Minibinder edits against a type III pantothenate kinase

The surface that the binder covered on its target, a type III pantothenate kinase from Gammaproteobacteria, consisted mainly of one face of a helix and the long loop that follows it. Leucine, isoleucine and phenylalanine side chains gave this patch a hydrophobic middle, with polar and charged residues around it. The binder was a helical miniprotein of 64 residues. All structures and binding outcomes described here were predicted by computation, and none was measured.

Target sequence: MKLYVDIGNSAIKWATEDDLQVDILHQAESSNLPAAIEHAWLKLKKPEAVYIASVRQQDIDAKLLSWIERHWQIIPLFAETRQLEHGVTNGYKKPGQLGVDRWLALIAARALSKLPQIVVDCGSATTIDAMDGEGRHIGGIILPGLRVFAHCLRQNTDIPHYETGEIGDCFATDTASGILTGAIVAQCATVEKLYQTLQAREMGDVICVVTGGDAELLARHLEVSHRVVHDLVLNGLRLQSGQSERTV

Starting binder sequence: SVRRYRERAESAGLSPYVRRQVFQFLNIYKALKKGGKTAQEVYERYRRQNPPEEVLRAVRRVLS

Modelled complex:
């Protein structure tokens, strides 16, 4: 079986090929590798191949790489952002500067539908990318993720360390709820604005796909039609890995 | 050493994609070298994973 791994700034996510068939993914904190994954990975059947997407390009944890070699005798293959792949054309002026996670998400989203799409990844940052009906990545924006937003505000105020607020009314009546509600409303309004902009440009139906650790929270407050797909980046990685078919 | 290989990769006229893949290979080799693996041993395991042929050729050139 093949193992697909997404290494982000704060989380490591993985799935086997079988996990992806049933839309299952696993995750742990990326700040404590390999310890954070060791218990789970020791239970895995030895993979035939390991494919890695990492936003920390030159910054792979040597201990994780050594762990994979020691236990499985595998040299992982790394995903890269490309100019054209799986019907998606990269819209960045310098294609290699588009994060590999955003590229893989676009590839997976294109495989789900040929309609124009807004692709939202609610991770450590929130990224929002637009793709037209021809598969052309138009570009995208980057926002602070929901948790980074709250952390940033605590740096400039004496807010107690408290992560719980309730999102019931856009006019919150306590500071913790005001911060959380503000972050969500700002991100939802931004997504909705970009969705409407793409819809007007394409003069037709647009699909909004939402992924990332905070996808369900954002999705509950989106006022545009959307689909949550938690394993989007890992499915993009699976698609790219199949493209590397080669001679014997 | 690894530094010498990186310098070769930077000067080899590789496409941005291929160069990044060669740097990823060299990062892996650097990690495994600490455990006593040679560049040739790491290359042979890498080849068995069926990387893209253009990347494999570039790695071989850089290591030679």
């Amino acid at each position: 079986m093949k193992l697909y791994v997404d290494i982000g700034n704060s989380a490591i996510k993985w799935a086997t090929e079988d996990d992806l068939q049933v839309d299952i993914l696993h995750q742990a904190e990326s700040s404590n590798l390999p310890a954070a994954i060791e218990h789970a990975w020791l239970k895995l059947k030895k993979p035939e191949a390991v494919y890695i997407a990492s936003v920390r390009q030159q910054d792979i944890d040597a201990k994780l790489l050594s762990w994979i070699e020691r236990h499985w005798q595998i040299i992982p293959l790394f995903a890269e952002t490309r100019q054209l792949e799986h019907g998606v054309t990269n819209g960045y002026k310098k294609p290699g500067q588009l994060g590999v996670d955003r590229w893989l998400a676009l590839i997976a989203a294109r495989a789900l539908s040929k309609l124009p799409q807004i692709v939202v990844d609610c991770g450590s940052a929130t990224t929002i990318d637009a793709m037209d009906g021809e598969g052309r990545h138009i570009g995208g924006i980057i926002l602070p993720g929901l948790r980074v937003f709250a952390h940033c505000l605590r740096q400039n105020t004496d807010i107690p360390h408290y992560e719980t607020g309730e999102i019931g009314d856009c006019f919150a009546t306590d500071t913790a709820s005001g911060i959380l509600t503000g972050a969500i409303v700002a991100q939802c309004a931004t997504v909705e604005k970009l969705y409407q902009t793409l819809q007007a440009r394409e003069m037709g139906d647009v699909i909004c796909v939402v992924t990332g650790g905070d996808a369900e929270l954002l999705a509950r407050h989106l006022e545009v039609s959307h689909r949550v797909v938690h394993d989007l980046v890992l499915n993009g990685l699976r698609l790219q890995s199949g493209q590397s078919e080669r001679t014997v | 050493s690894v530094r010498r290989y990186r310098e070769r990769a930077e000067s080899a006229g590789l496409s941005p994609y291929v160069r990044r893949q060669v740097f990823q290979f060299l990062n892996i080799y650097k990690a495994l070298k600490k455990g006593g693996k040679t560049a040739q041993e790491v290359y042979e395991r890498y080849r068995r994973q069926n990387p893209p042929e253009e990347v494999l050729r570039a790695v071989r050139r850089v290591l030679s």

In the starting model, the binder's second helix set I28 against the target's L65, I75 and F78, while its Y17, R20 and Q21 gathered around target E80. The binder's third helix laid R45, Y46 and Q49 along the target loop from Q73 to L77. Each design below was made by editing the baseline, meaning the best binder so far, and was compared with it.

Design 1. N50G, in the loop after the binder's third helix, came out behind in the prediction. The asparagine had only grazed target L77 and S244, and the glycine version could not be placed reliably on the target. Such light contacts do not explain the loss, although glycine may have made the loop too flexible.

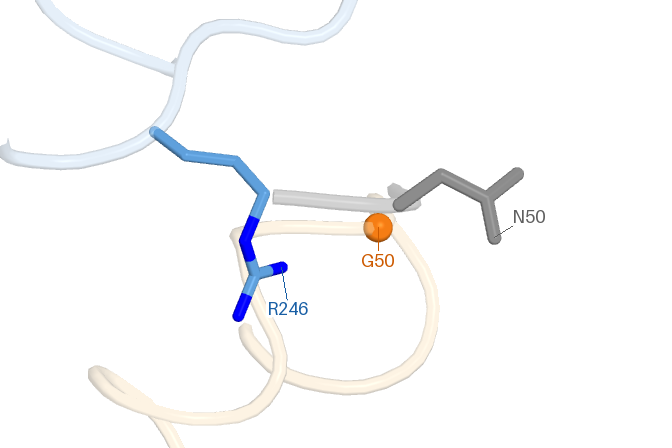
The N50G edit near target R246, with the old side chain in gray, the new one in orange and target residues in blue. The close-ups each come from a single predicted structure, whose polar contacts are dashed; the text counts only contacts that most of the models share.

Design 2. Y46F, in the third helix, was predicted to weaken binding. The tyrosine had rested against target I75 and L77, whereas the phenylalanine design had no dependable bound arrangement. The two side chains differ by just a hydroxyl, so that group presumably mattered, even though it had no evident hydrogen-bond partner on the target.

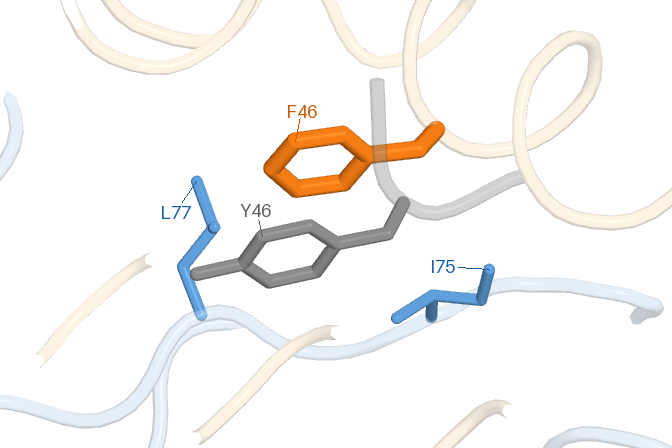
The Y46F edit with target I75 and L77.

Design 3. Q49F, one turn further along that helix, gave a large predicted loss. The glutamine had also lain against target I75 and L77. An aromatic ring might seem to suit such hydrophobic neighbors, but the binder's position became uncertain. One possible reason is that the rigid ring was too bulky to fit beside the target loop.

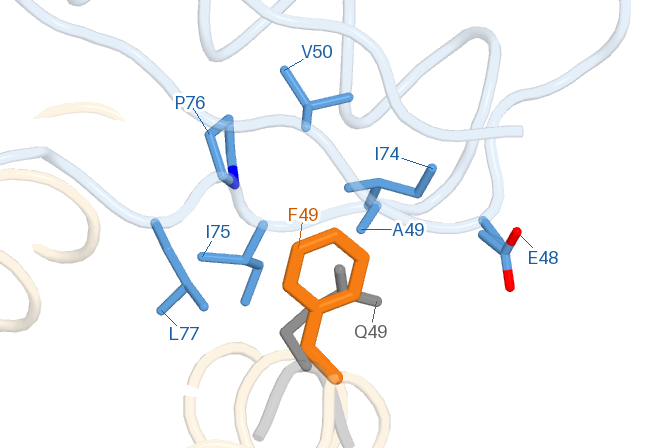
The Q49F edit with target residues including I74, I75, P76 and L77.

Design 4. Q49S, at the same position, gave a better predicted binder and became the baseline. Serine kept the contact with target L77 and replaced glutamine's packing against target I75 with a hydrogen bond to that residue's backbone. Elsewhere, binder N27 lost its hydrogen bond to target Q58. Taken with the phenylalanine result, this suggested that the site suited a small polar side chain able to approach the target's main chain.

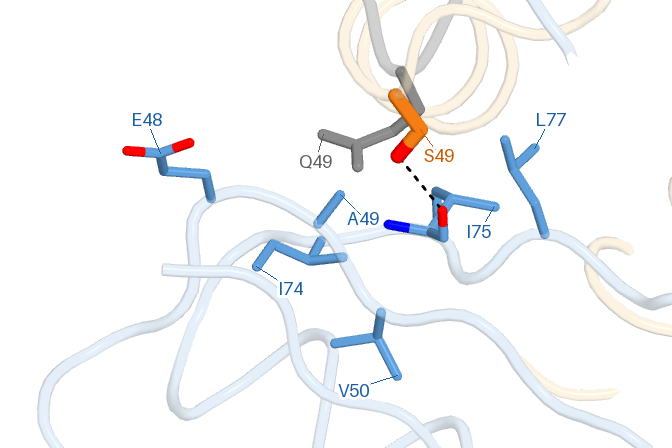
The Q49S edit with target residues including I74, I75 and L77.

Design 5. For E54K, a charge reversal in the fourth helix, the predicted effect was negative. The glutamate had brushed target T247, and the lysine found no lasting partner. Binder P52 came to rest against target R246, while binder R20 lost its hydrogen bond to the backbone of target T81. With so little contact at the edited position, the cause may have been indirect.

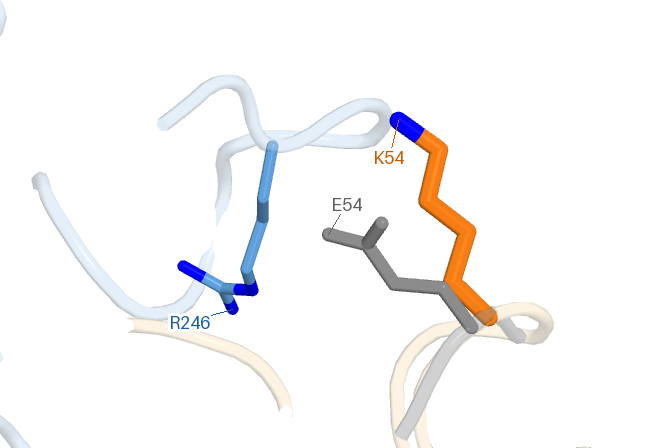
The E54K edit with target R246.

Design 6. R45L, in the third helix, was predicted to strengthen binding and was carried forward with Q49S. The arginine had formed a salt bridge with target E69 and leaned on target Q73 and I75. Leucine gave up the salt bridge but packed against all three. Binder Q21 also gained a hydrogen bond to target E80, while binder R20 lost its bond to the target T81 backbone. Compact nonpolar packing beside the target's isoleucine was apparently worth more here than the charge pair.

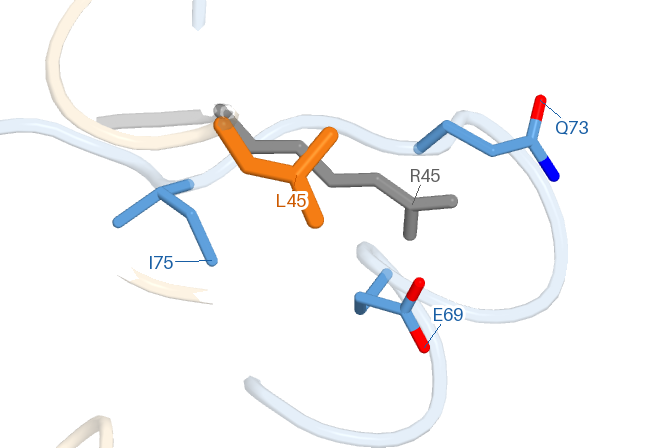
The R45L edit with target E69, Q73 and I75.

Design 7. G35D+P52E came out ahead in the prediction, and both edits joined the baseline. In the binder's second helix, G35 had made no stable contact, whereas the aspartate hydrogen-bonded to target S66. In the binder's loop, P52 had only skimmed target S244, whereas the glutamate formed a salt bridge with target R82. Hydrogen bonds also formed from binder R20 to the target T81 backbone, from binder Q24 to target E80, and from the binder N50 backbone to target R246. Binder Q21 lost its bond to target E80, and binder L32 and L45 drew away from target S66 and Q73, respectively. Both new carboxylates had found suitable partners, but neither was added alone, so the gain could not be assigned to either.

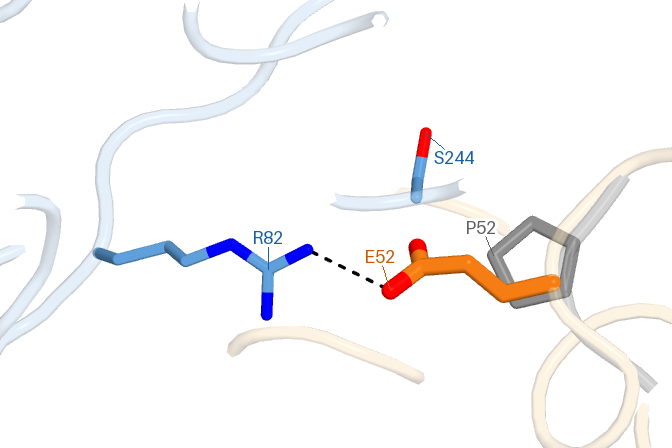
The P52E edit with target R82 and S244.

Design 8. Q21F, in the second helix, made a poorer predicted binder. The glutamine had hydrogen-bonded to the backbone of target F78 while lying against target E80. Phenylalanine, with no polar group on its side chain, kept only the packing. Binder Y17 also lost contact with target E80, and the hydrogen bonds from binder R20 and N50 to target T81 and R246 disappeared. The glutamine's amide probably helped hold the helix in register with the target loop.

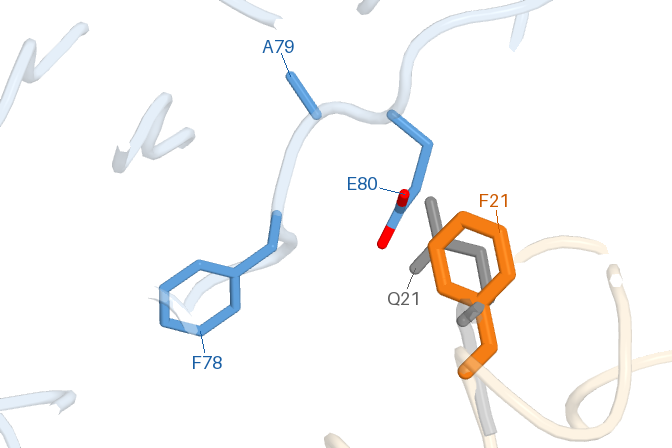
The Q21F edit with target F78, A79 and E80.

Design 9. A31G, further along the second helix, brought a predicted loss. The alanine's methyl group had sat against target A62, and glycine left nothing to maintain that contact. Binder I28 also came away from target L65, although binder L45 regained target Q73. The likely costs were a gap in the packing between the two proteins and glycine's tendency to loosen a helix.

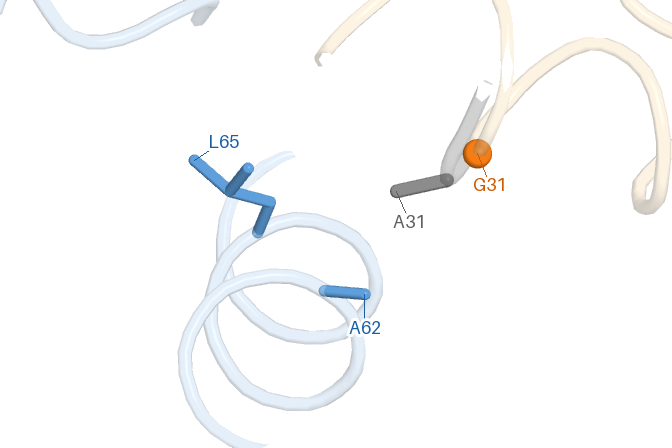
The A31G edit with target A62 and L65.

Design 10. V42P, in the third helix, came out far behind in the prediction. Valine and proline alike made only glancing contact with target I75. Binder D35 and N50 lost their hydrogen bonds to target S66 and R246, while binder L45 touched target Q73 and binder E52 gained a salt bridge to target R246. Proline lacks the backbone NH that a helix uses for hydrogen bonding, so the damage plausibly lay in the binder's own structure.

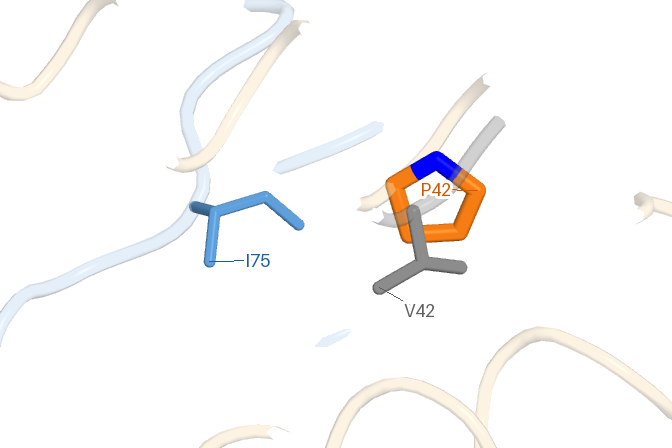
The V42P edit with target I75.

Design 11. E53L, in the fourth helix, left predicted binding essentially unchanged and was not kept. The glutamate had no consistent contact with the target, whereas leucine settled against V248, the last residue of the target sequence. The binder N50 backbone lost its hydrogen bond to target R246. These changes may have canceled, or packing against a chain end may have been worth little.

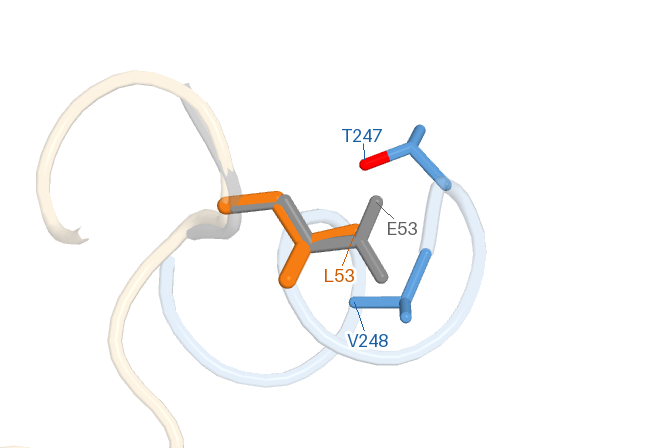
The E53L edit with target T247 and V248.

Design 12. V42S was predicted to weaken binding greatly. Serine, like valine, scarcely reached target I75. Binder Q24 and N50 lost their hydrogen bonds to target E80 and R246, while binder L32, L45 and E52 gained contacts with target I75, Q73 and R246, respectively. Since serine and proline both fared so poorly, proline's unusual backbone could not be the whole explanation at this position. Valine's branched hydrophobic side chain may have supported the packing that held the binder's helices in place.

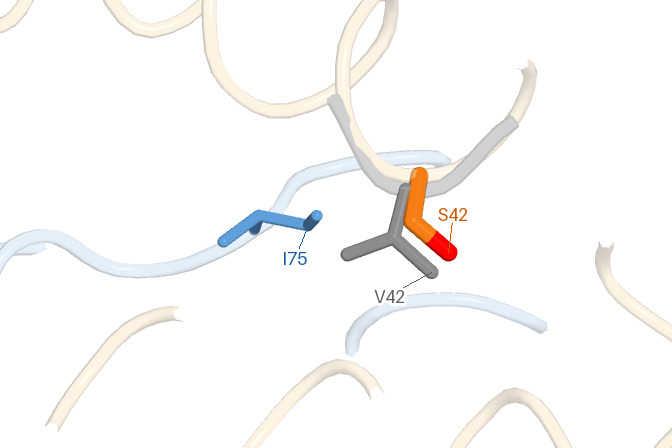
The V42S edit with target I75.

Design 13. Y17V+L32E, both in the second helix, produced a much poorer predicted binder. The tyrosine had lain across target E80 and R82 and hydrogen-bonded to the latter, but valine reached only E80. The leucine had packed against target E69, and the glutamate stayed there, bringing two negative charges together. Binder R20 lost its packing on target E80 and its bond to target T81, and the hydrogen bond to E80 passed from binder Q24 to Q21. Lost tyrosine contacts and charge repulsion were both plausible causes, and this design could not separate them.

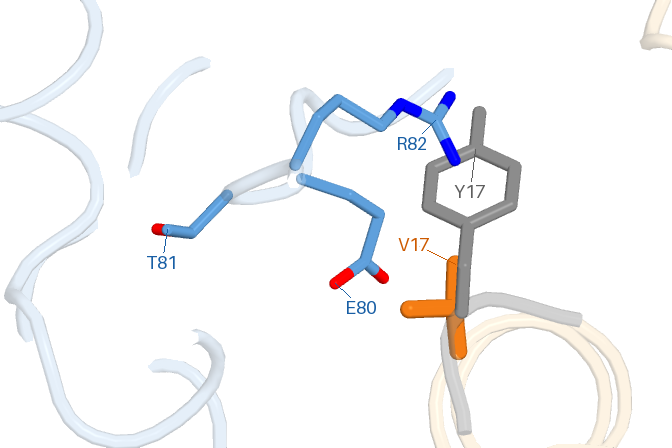
The Y17V edit with target E80, T81 and R82.

Design 14. E52K, in the loop after the third helix, had a negative predicted effect. The glutamate's salt bridge with target R82 gave way to a positive charge close to that arginine. Binder R20 lost its bond to target T81, and binder Q21 and Q24 lost their respective packing and hydrogen bond with target E80. This supported a preference for acid over base at the position, without showing how much P52E alone had contributed earlier.

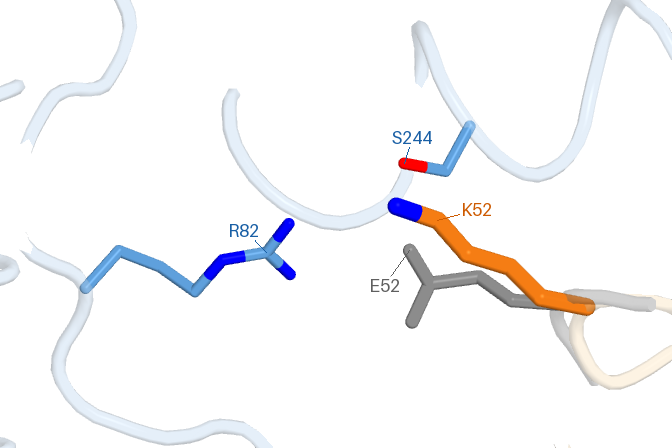
The E52K edit with target R82 and S244.

Design 15. R20S, in the second helix, fell behind the baseline in the prediction. The arginine had packed against target E80, formed a salt bridge with it and reached the backbone of target T81. Serine offered just a hydrogen bond to E80. Binder Q21 replaced Q24 as a further hydrogen-bond partner of that glutamate, and binder N50 lost its bond to target R246. Arginine's length and positive charge both appeared useful here.

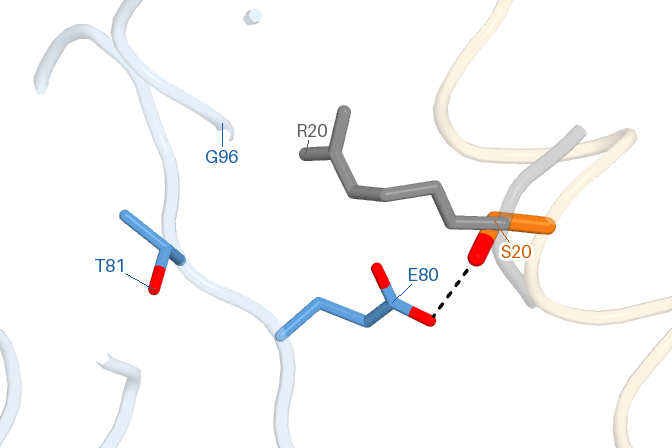
The R20S edit with target E80, T81 and G96.

The best design overall was design 7, which carried G35D+R45L+Q49S+P52E. It was a far better predicted binder than the starting sequence, and its interface was modeled with confidence.

Final binder sequence: SVRRYRERAESAGLSPYVRRQVFQFLNIYKALKKDGKTAQEVYELYRRSNPEEEVLRAVRRVLS

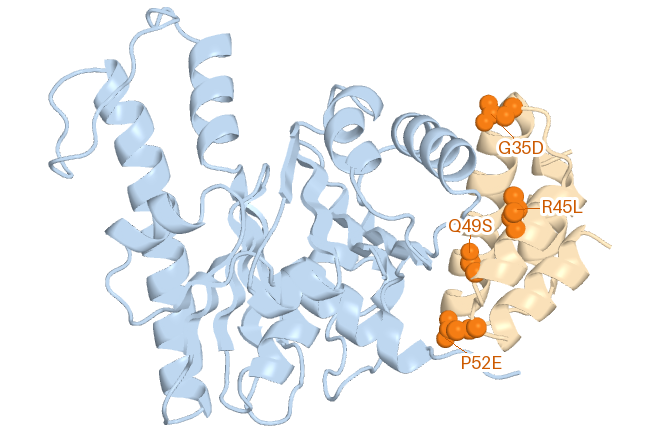
The whole final complex, with the target in pale blue, the binder in pale orange and the side chains that differ from the start as orange spheres.

Against this target, the predictions favored close packing over the hydrophobic middle of the site. Binder I28 covered target L65, I75 and F78, binder A31 met target A62, and binder Y46 lay against target I75 and L77. Alongside them, leucine was preferred to arginine at binder position 45, and position 49 did best with a small serine that could hydrogen-bond to the target backbone. Binder V42 was worth keeping despite its slight contact, probably for structural support.

Around that middle, the predictions favored complementary polar groups. The binder's Y17, R20, Q21 and Q24 engaged the target stretch from F78 to R82, with a long cation preferred at position 20 and an amide at 21. Acids at binder positions 35 and 52, favored as a pair, met target S66 and R82, while binder K37 paired with target E69. The predictions argued against phenylalanine at binder positions 21, 46 and 49, glycine at 31 and 50, proline or serine at 42, and lysine at 52 or 54. They also disfavored shortening binder Y17 together with placing an acid beside target E69.